Target, a bacterial BFN domain-containing protein: MNTSVIQVTVKGVMPTVNGCAVFLGNDDKVFVIYVDHSVGNAISMAINGVKKERPLTHDLISSMLIGLEAKISRIVINDKQESTFFARIFIEMSNEVDTKIIELDARPSDSIVLSLQNNVPIYVAEQVFTTTEDMSSILERVLKQQSDEQEGK

Starting design, a 67-residue minibinder: RENFILKPKLDEDGNVIYILETEKDFKGYIYFLKEELGEEEFAEEIEKAWEENKDKEDKEVEFINPQ

Predicted complex (target, then binder):
Amino acid sequence: MNTSVIQVTVKGVMPTVNGCAVFLGNDDKVFVIYVDHSVGNAISMAINGVKKERPLTHDLISSMLIGLEAKISRIVINDKQESTFFARIFIEMSNEVDTKIIELDARPSDSIVLSLQNNVPIYVAEQVFTTTEDMSSILERVLKQQSDEQEGK
Amino acid sequence: RENFILKPKLDEDGNVIYILETEKDFKGYIYFLKEELGEEEFAEEIEKAWEENKDKEDKEVEFINPQ
Repeated sequence: MNTSVIQVTVKGVMPTVNGCAVFLGNDDKVFVIYVDHSVGNAISMAINGVKKERPLTHDLISSMLIGLEAKISRIVINDKQESTFFARIFIEMSNEVDTKIIELDARPSDSIVLSLQNNVPIYVAEQVFTTTEDMSSILERVLKQQSDEQEGK
Repeated sequence: RENFILKPKLDEDGNVIYILETEKDFKGYIYFLKEELGEEEFAEEIEKAWEENKDKEDKEVEFINPQ
């Protein structure tokens, strides 16, 4: 349709007392969403290639899609109401003649895990991205402490 | 991506823990917890664990028990 979106990637995951801070953004801006420990851990493991002990719900979902001859094409963080973000997962089902698009409402956290596992893009609706607080400077300060000992990037 | 300061691992029981490999990573994480989130008690727990382990051979610090 005609909704403007901005592609983002995960820039960091940091555990906190009540969950995880997940940093999302591009070269211009980074914002944060807060998710539960369990899904934040799943995001962090997916980024770092840490293998899980056993298949989890996200793995089961991917297996079901394969069996249905469907695939995730992208996810979009499409809305924010108060402090809560919402996402949609776009699934394509193709046959000889047509491609059908299925849109599922989902938590941003689950959507991010599935995006990483299926290697598909993460988008944010432009109006959502615009309204978020820019955390780029804070993330740079976090990372700059790491680089001050290393010859100065 | 490759600039994440916290690295996840699984312990022997399958729990996710996070590793702070360098003093810079430690200071960056403490800055975030204290200055941005105001989570001073949690930050102090990590500072204590860092001090207890900084002179050890492997210098890996921090177990964060996910729930």

The site centred on a target strand, V10 to P15, and the following loop residues T16 and V17. One target helix presented N41, S44, M45 and N48 to the binder's first two strands. Another, carrying R141 and V142, met the binder's first helix, as did the target's tail beyond it. All structures and binding outcomes here were predicted by computation, and none came from an assay. Each variant was made from the best design so far, called the parent sequence.

## Variant 1: F32K

F32, in the binder's first helix, rested against target M14, A21, F23 and V142. Lysine in its place ranked far worse than the parent sequence. The model found no reliable binding pose, probably because the substitution put a charge into a nonpolar patch and removed the ring that covered it.

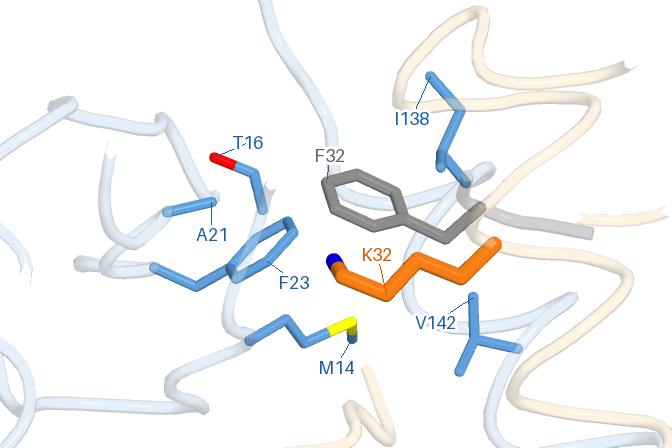
F32K laid onto the parent's pose near target M14, A21, F23 and V142, with the old side chain gray, the new one orange and target residues blue. In every panel, a dashed line is a polar contact in that particular model; the text goes by what most predictions agree on, which may be fewer bonds.

## Variant 2: L6V

Binder L6, in the N-terminal loop, touched target M14. Shortening it to valine made little predicted difference, and leucine stayed. V6 touched target P15 instead, so one nonpolar contact may simply have replaced another.

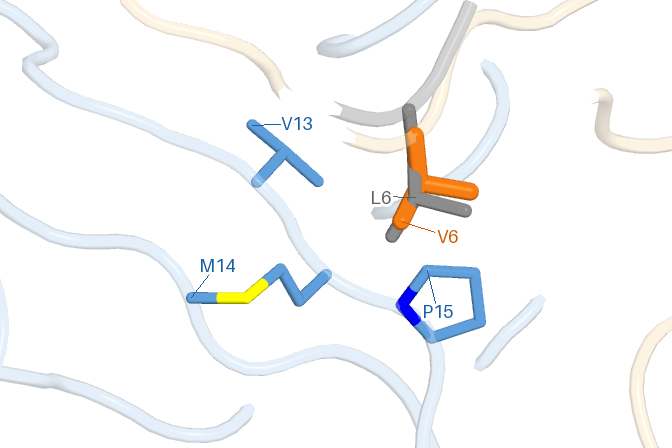
L6V beside target V13, M14 and P15.

## Variant 3: K24H

K24, in the binder's first helix, lay against Q146 and S147 of the target's tail. Histidine was predicted to destabilize the complex severely, and the binder could not be placed with confidence. A short, mostly neutral ring may suit this polar loop less than a flexible, charged lysine.

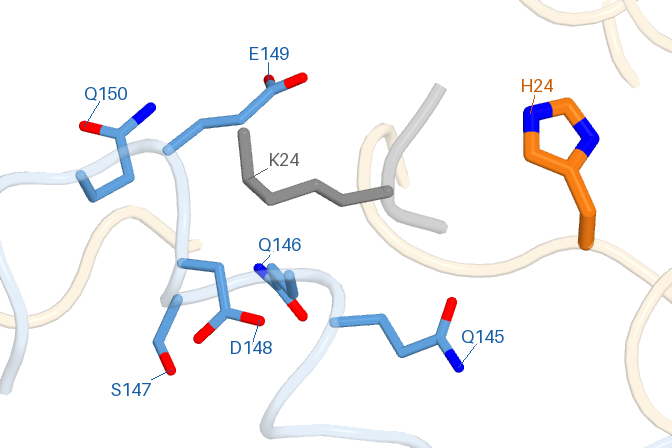
K24H laid onto the parent's pose, with target Q145 to Q150.

## Variant 4: P8A

In the binder's first strand, P8 sat against target S44, M45 and N48. With alanine there, the design was much less likely to bind, by the model. No dependable pose emerged, perhaps because a lone methyl group covered too little of the target helix.

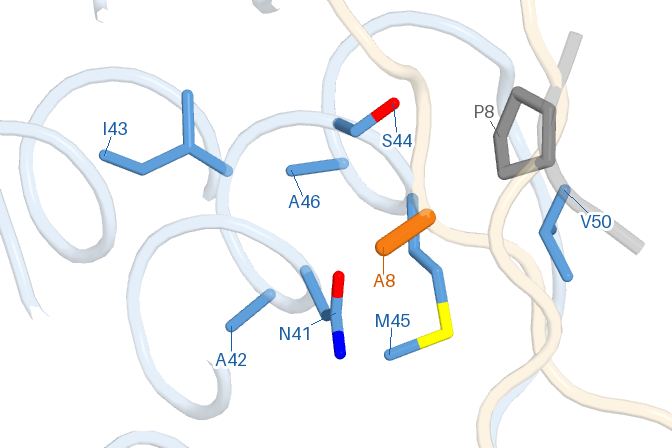
P8A laid onto the parent's pose near target S44, M45 and V50.

## Variant 5: L37M

Binder L37, late in the first helix, contacted target T16 and Y34. Methionine ranked better and entered the parent sequence. M37 retained only the T16 contact. Elsewhere, binder Y18 gained a hydrogen bond to target S44, binder F32 traded target A21 for T16, and binder Y29 lost target M14. The unbranched side chain may have let neighbouring residues settle more favorably.

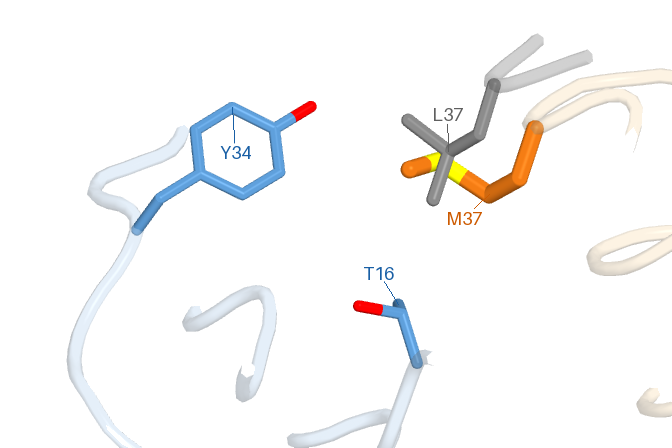
L37M with target T16 and Y34.

## Variant 6: Y29F

Y29, in the binder's first helix, leaned on target P15 and hydrogen-bonded to its backbone. The change to phenylalanine was expected to hurt greatly, leaving the pose uncertain. Since only the hydroxyl was removed, the lost hydrogen bond was the likeliest cause.

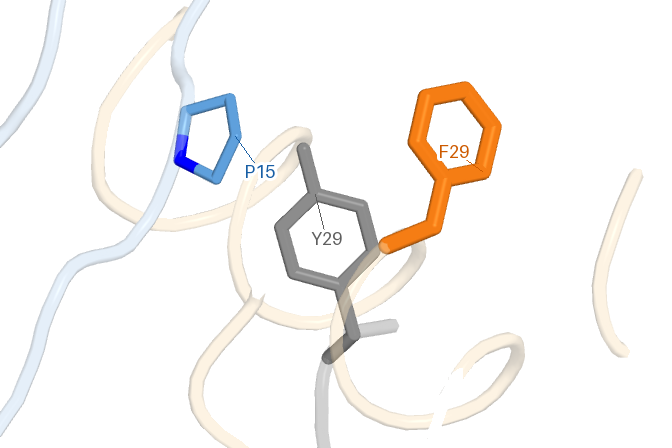
Y29F laid onto the parent's pose beside target P15.

## Variant 7: P8V

Binder P8, still against target S44, M45 and N48, was changed to valine. This was predicted to stabilize the complex and was carried forward with M37. V8 kept the same partners, and the backbones of binder V8 and L6 both gained hydrogen bonds to target N48. Binder F32 regained target A21, while binder Y18 lost its packing against target N41.

Valine suits strands and has the backbone NH that proline lacks. Alanine has that NH too, so valine's branched bulk probably mattered as well.

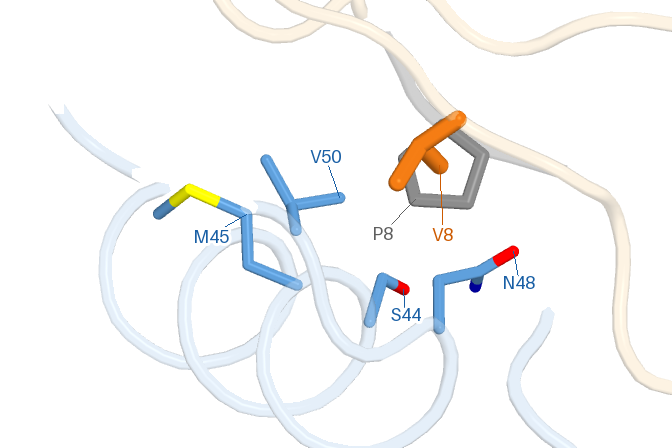
P8V with target S44, M45, N48 and V50.

## Variant 8: I17V

I17, in the binder's second strand, had no persistent contact with the target. Valine, one carbon smaller, ranked far worse and gave no trustworthy pose. The interface contacts did not explain this, though isoleucine may have supported the binder's own fold.

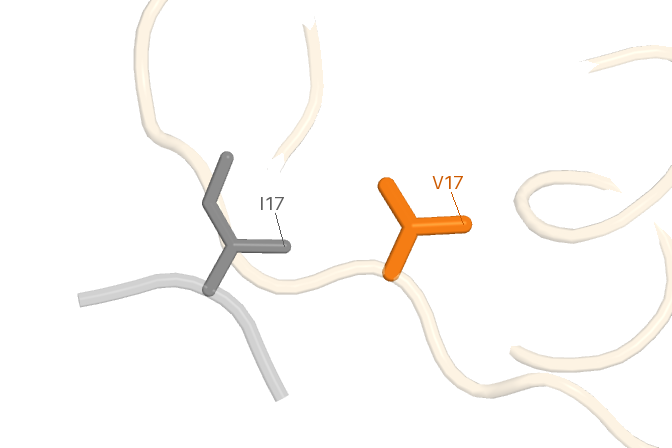
I17V laid onto the parent's pose, with no target residue close enough to draw.

## Variant 9: P66L

In the parent sequence, P66 of the binder's C-terminal loop touched target T16 and V17. Leucine made binding much less likely, by the model. L66 reached only V17, and binder E2 lost contact with target L143. Proline's rigid ring may have held this end of the chain against the target loop.

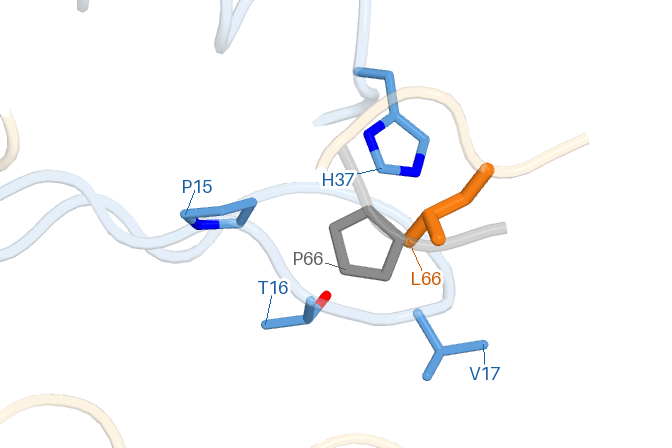
P66L with target P15, T16, V17 and H37.

## Variant 10: F63Y

F63, in the binder's third strand, met target P15. Adding a hydroxyl to its ring was predicted to be strongly destabilizing, and the model settled on no clear pose. The polar group may have lacked room or a hydrogen-bond partner.

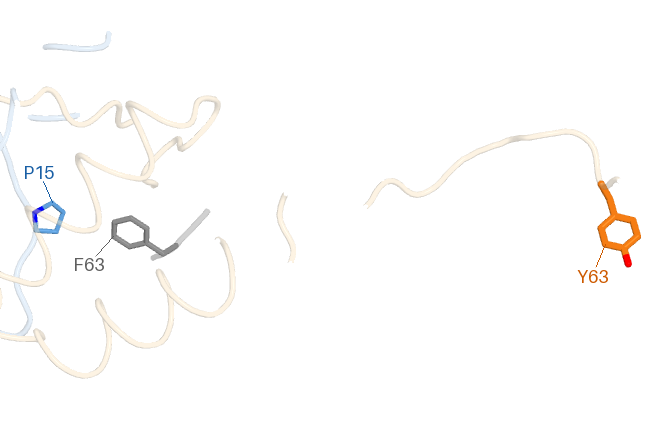
F63Y laid onto the parent's pose next to target P15.

## Variant 11: F42Q

Binder F42, in the second helix, lay on target V17. Glutamine ranked about level with the parent sequence and was not adopted. Q42 only grazed V17, while binder P66 picked up target P15. Either the ring contributed little or the new contact offset its loss.

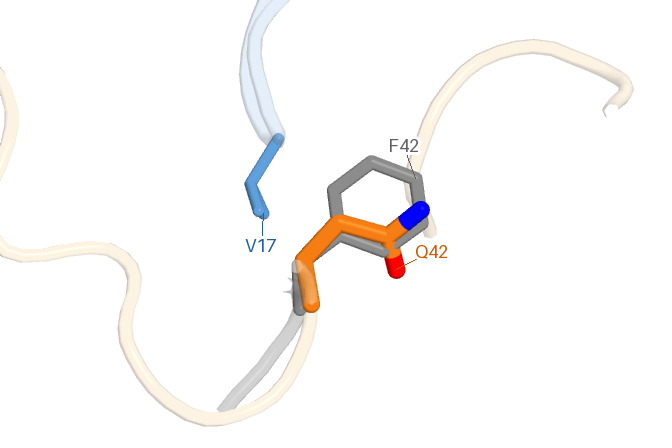
F42Q beside target V17.

## Variant 12: K27A

K27, in the binder's first helix, contacted target Q145. Trimming it to alanine was expected to hurt badly, and no convincing pose remained. Lysine's reach, and perhaps its charge, may have helped engage the target's polar, acidic tail.

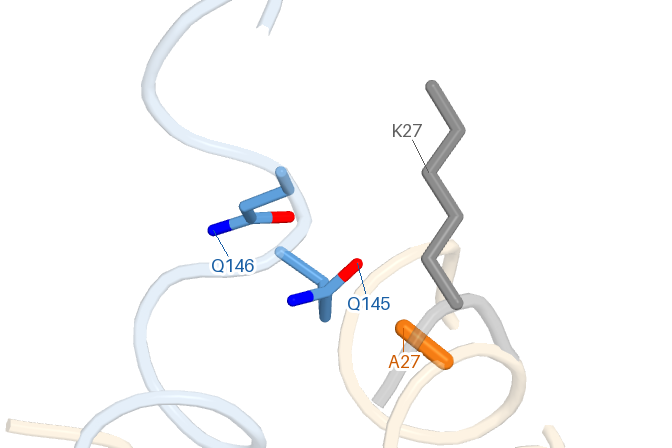
K27A laid onto the parent's pose near target Q145 and Q146.

## Variant 13: F63M

Methionine replaced the ring of binder F63, which lay against target P15. The variant ranked far worse. M63 made no lasting target contact, and the pose shifted. Binder V8 lost its backbone hydrogen bond to target N48, binder F32 its contact with target T16, and binder E36 its salt bridge to target R141. Together with F63Y, this suggested a need for a flat, wholly nonpolar ring.

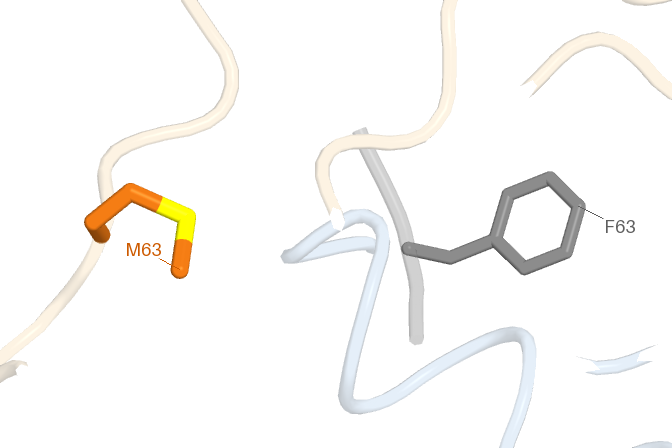
F63M with the old binder laid onto the new pose and no target residue close enough to draw.

## Variant 14: E39R

E39, in the loop between the binder's helices, touched target T16 and V17 and hydrogen-bonded to the V17 backbone. By the model, reversing its charge with arginine left the design far less likely to bind. The pose became unreliable, plausibly because glutamate can accept a hydrogen bond from a backbone NH and arginine's side chain cannot.

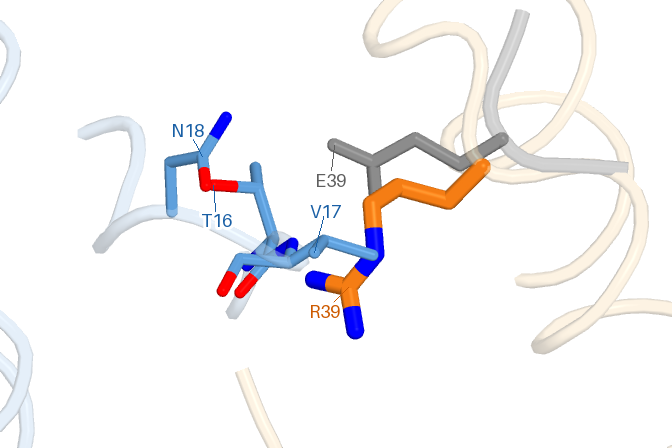
E39R laid onto the parent's pose near target T16, V17 and N18.

## Variant 15: L20I/T22S/Y31L/N65P

Binder L20, in the second strand, and T22, in the following loop, had no regular target contacts. Y31, in the binder's first helix, touched target R141, V142 and Q145 and hydrogen-bonded to R141. N65, in the binder's C-terminal loop, touched target H37 and hydrogen-bonded to target N41. Together the four substitutions were expected to help, and all entered the parent sequence.

I20 and S22 still had no steady partners on the target. L31 kept only packing against target R141, while P65 lay against target P15 and H37. Binder E23 gained contact with target D148 and a hydrogen bond to its backbone, although this brought two negative charges close. Binder V8 lost its backbone hydrogen bond to target N48, and binder F32 lost target T16 and V142. Proline may have stiffened the C-terminal loop, but no substitution was tested alone, so none could be given the credit.

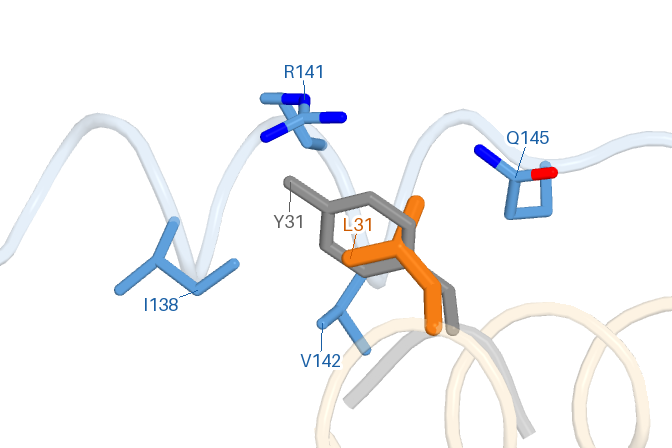
Y31L with target I138, R141, V142 and Q145.

## Variant 16: K7Y

K7, in the binder's first strand, only brushed target N48. Tyrosine was predicted to destabilize the complex sharply, with no well-defined pose. So slight a contact did not account for so large an effect.

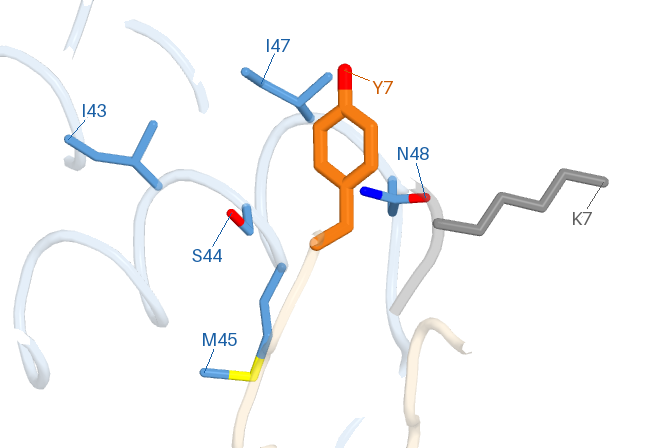
K7Y laid onto the parent's pose near target S44, I47 and N48.

## Final design

The best design was variant 15: RENFILKVKLDEDGNVIYIIESEKDFKGYILFLKEEMGEEEFAEEIEKAWEENKDKEDKEVEFIPPQ

It carried P8V/L20I/T22S/Y31L/L37M/N65P and ranked far better than the starting design, with a confidently predicted interface.

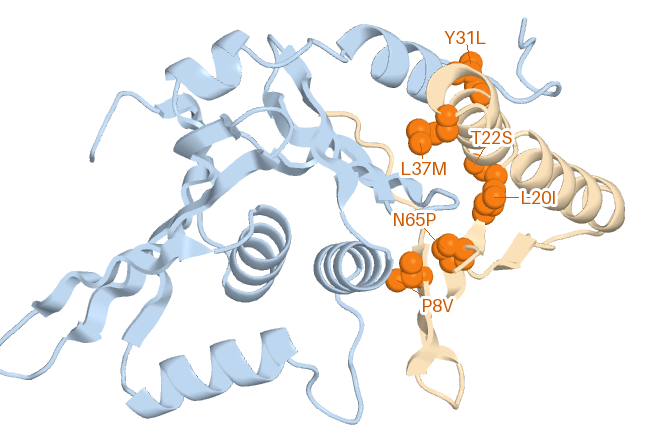
The final complex, with the target pale blue, the binder pale orange and side chains that differ from the start as orange spheres.

## What the predictions favored

Around the target's central strand, the predictions favored nonpolar side chains with hydrogen-bonding groups aimed at exposed backbone. Binder F32 covered target M14, A21 and F23, and M37 was preferred to leucine beside target T16. Binder Y29 and E39 bonded to the backbone of target P15 and V17, respectively. Binder F4, never varied, paired its backbone with target K11 and V13.

Against target S44, M45 and N48, binder position 8 did best with branched valine. Toward the target's tail, the model preferred long, positive side chains: in the final design, binder K24 hydrogen-bonded to the backbone of target L143, and binder K27 formed a salt bridge with target D148. Near the binder's C-terminus, it favored phenylalanine at 63 and proline at 66.

Binder positions 6 and 42 each tolerated the one substitution tried, but K7 and I17 were sensitive despite little or no target contact. The predictions argued against putting a charge in the nonpolar patch, removing the groups that bond to the target's backbone, shrinking binder position 8 to alanine, or shortening the lysines that face the target's tail.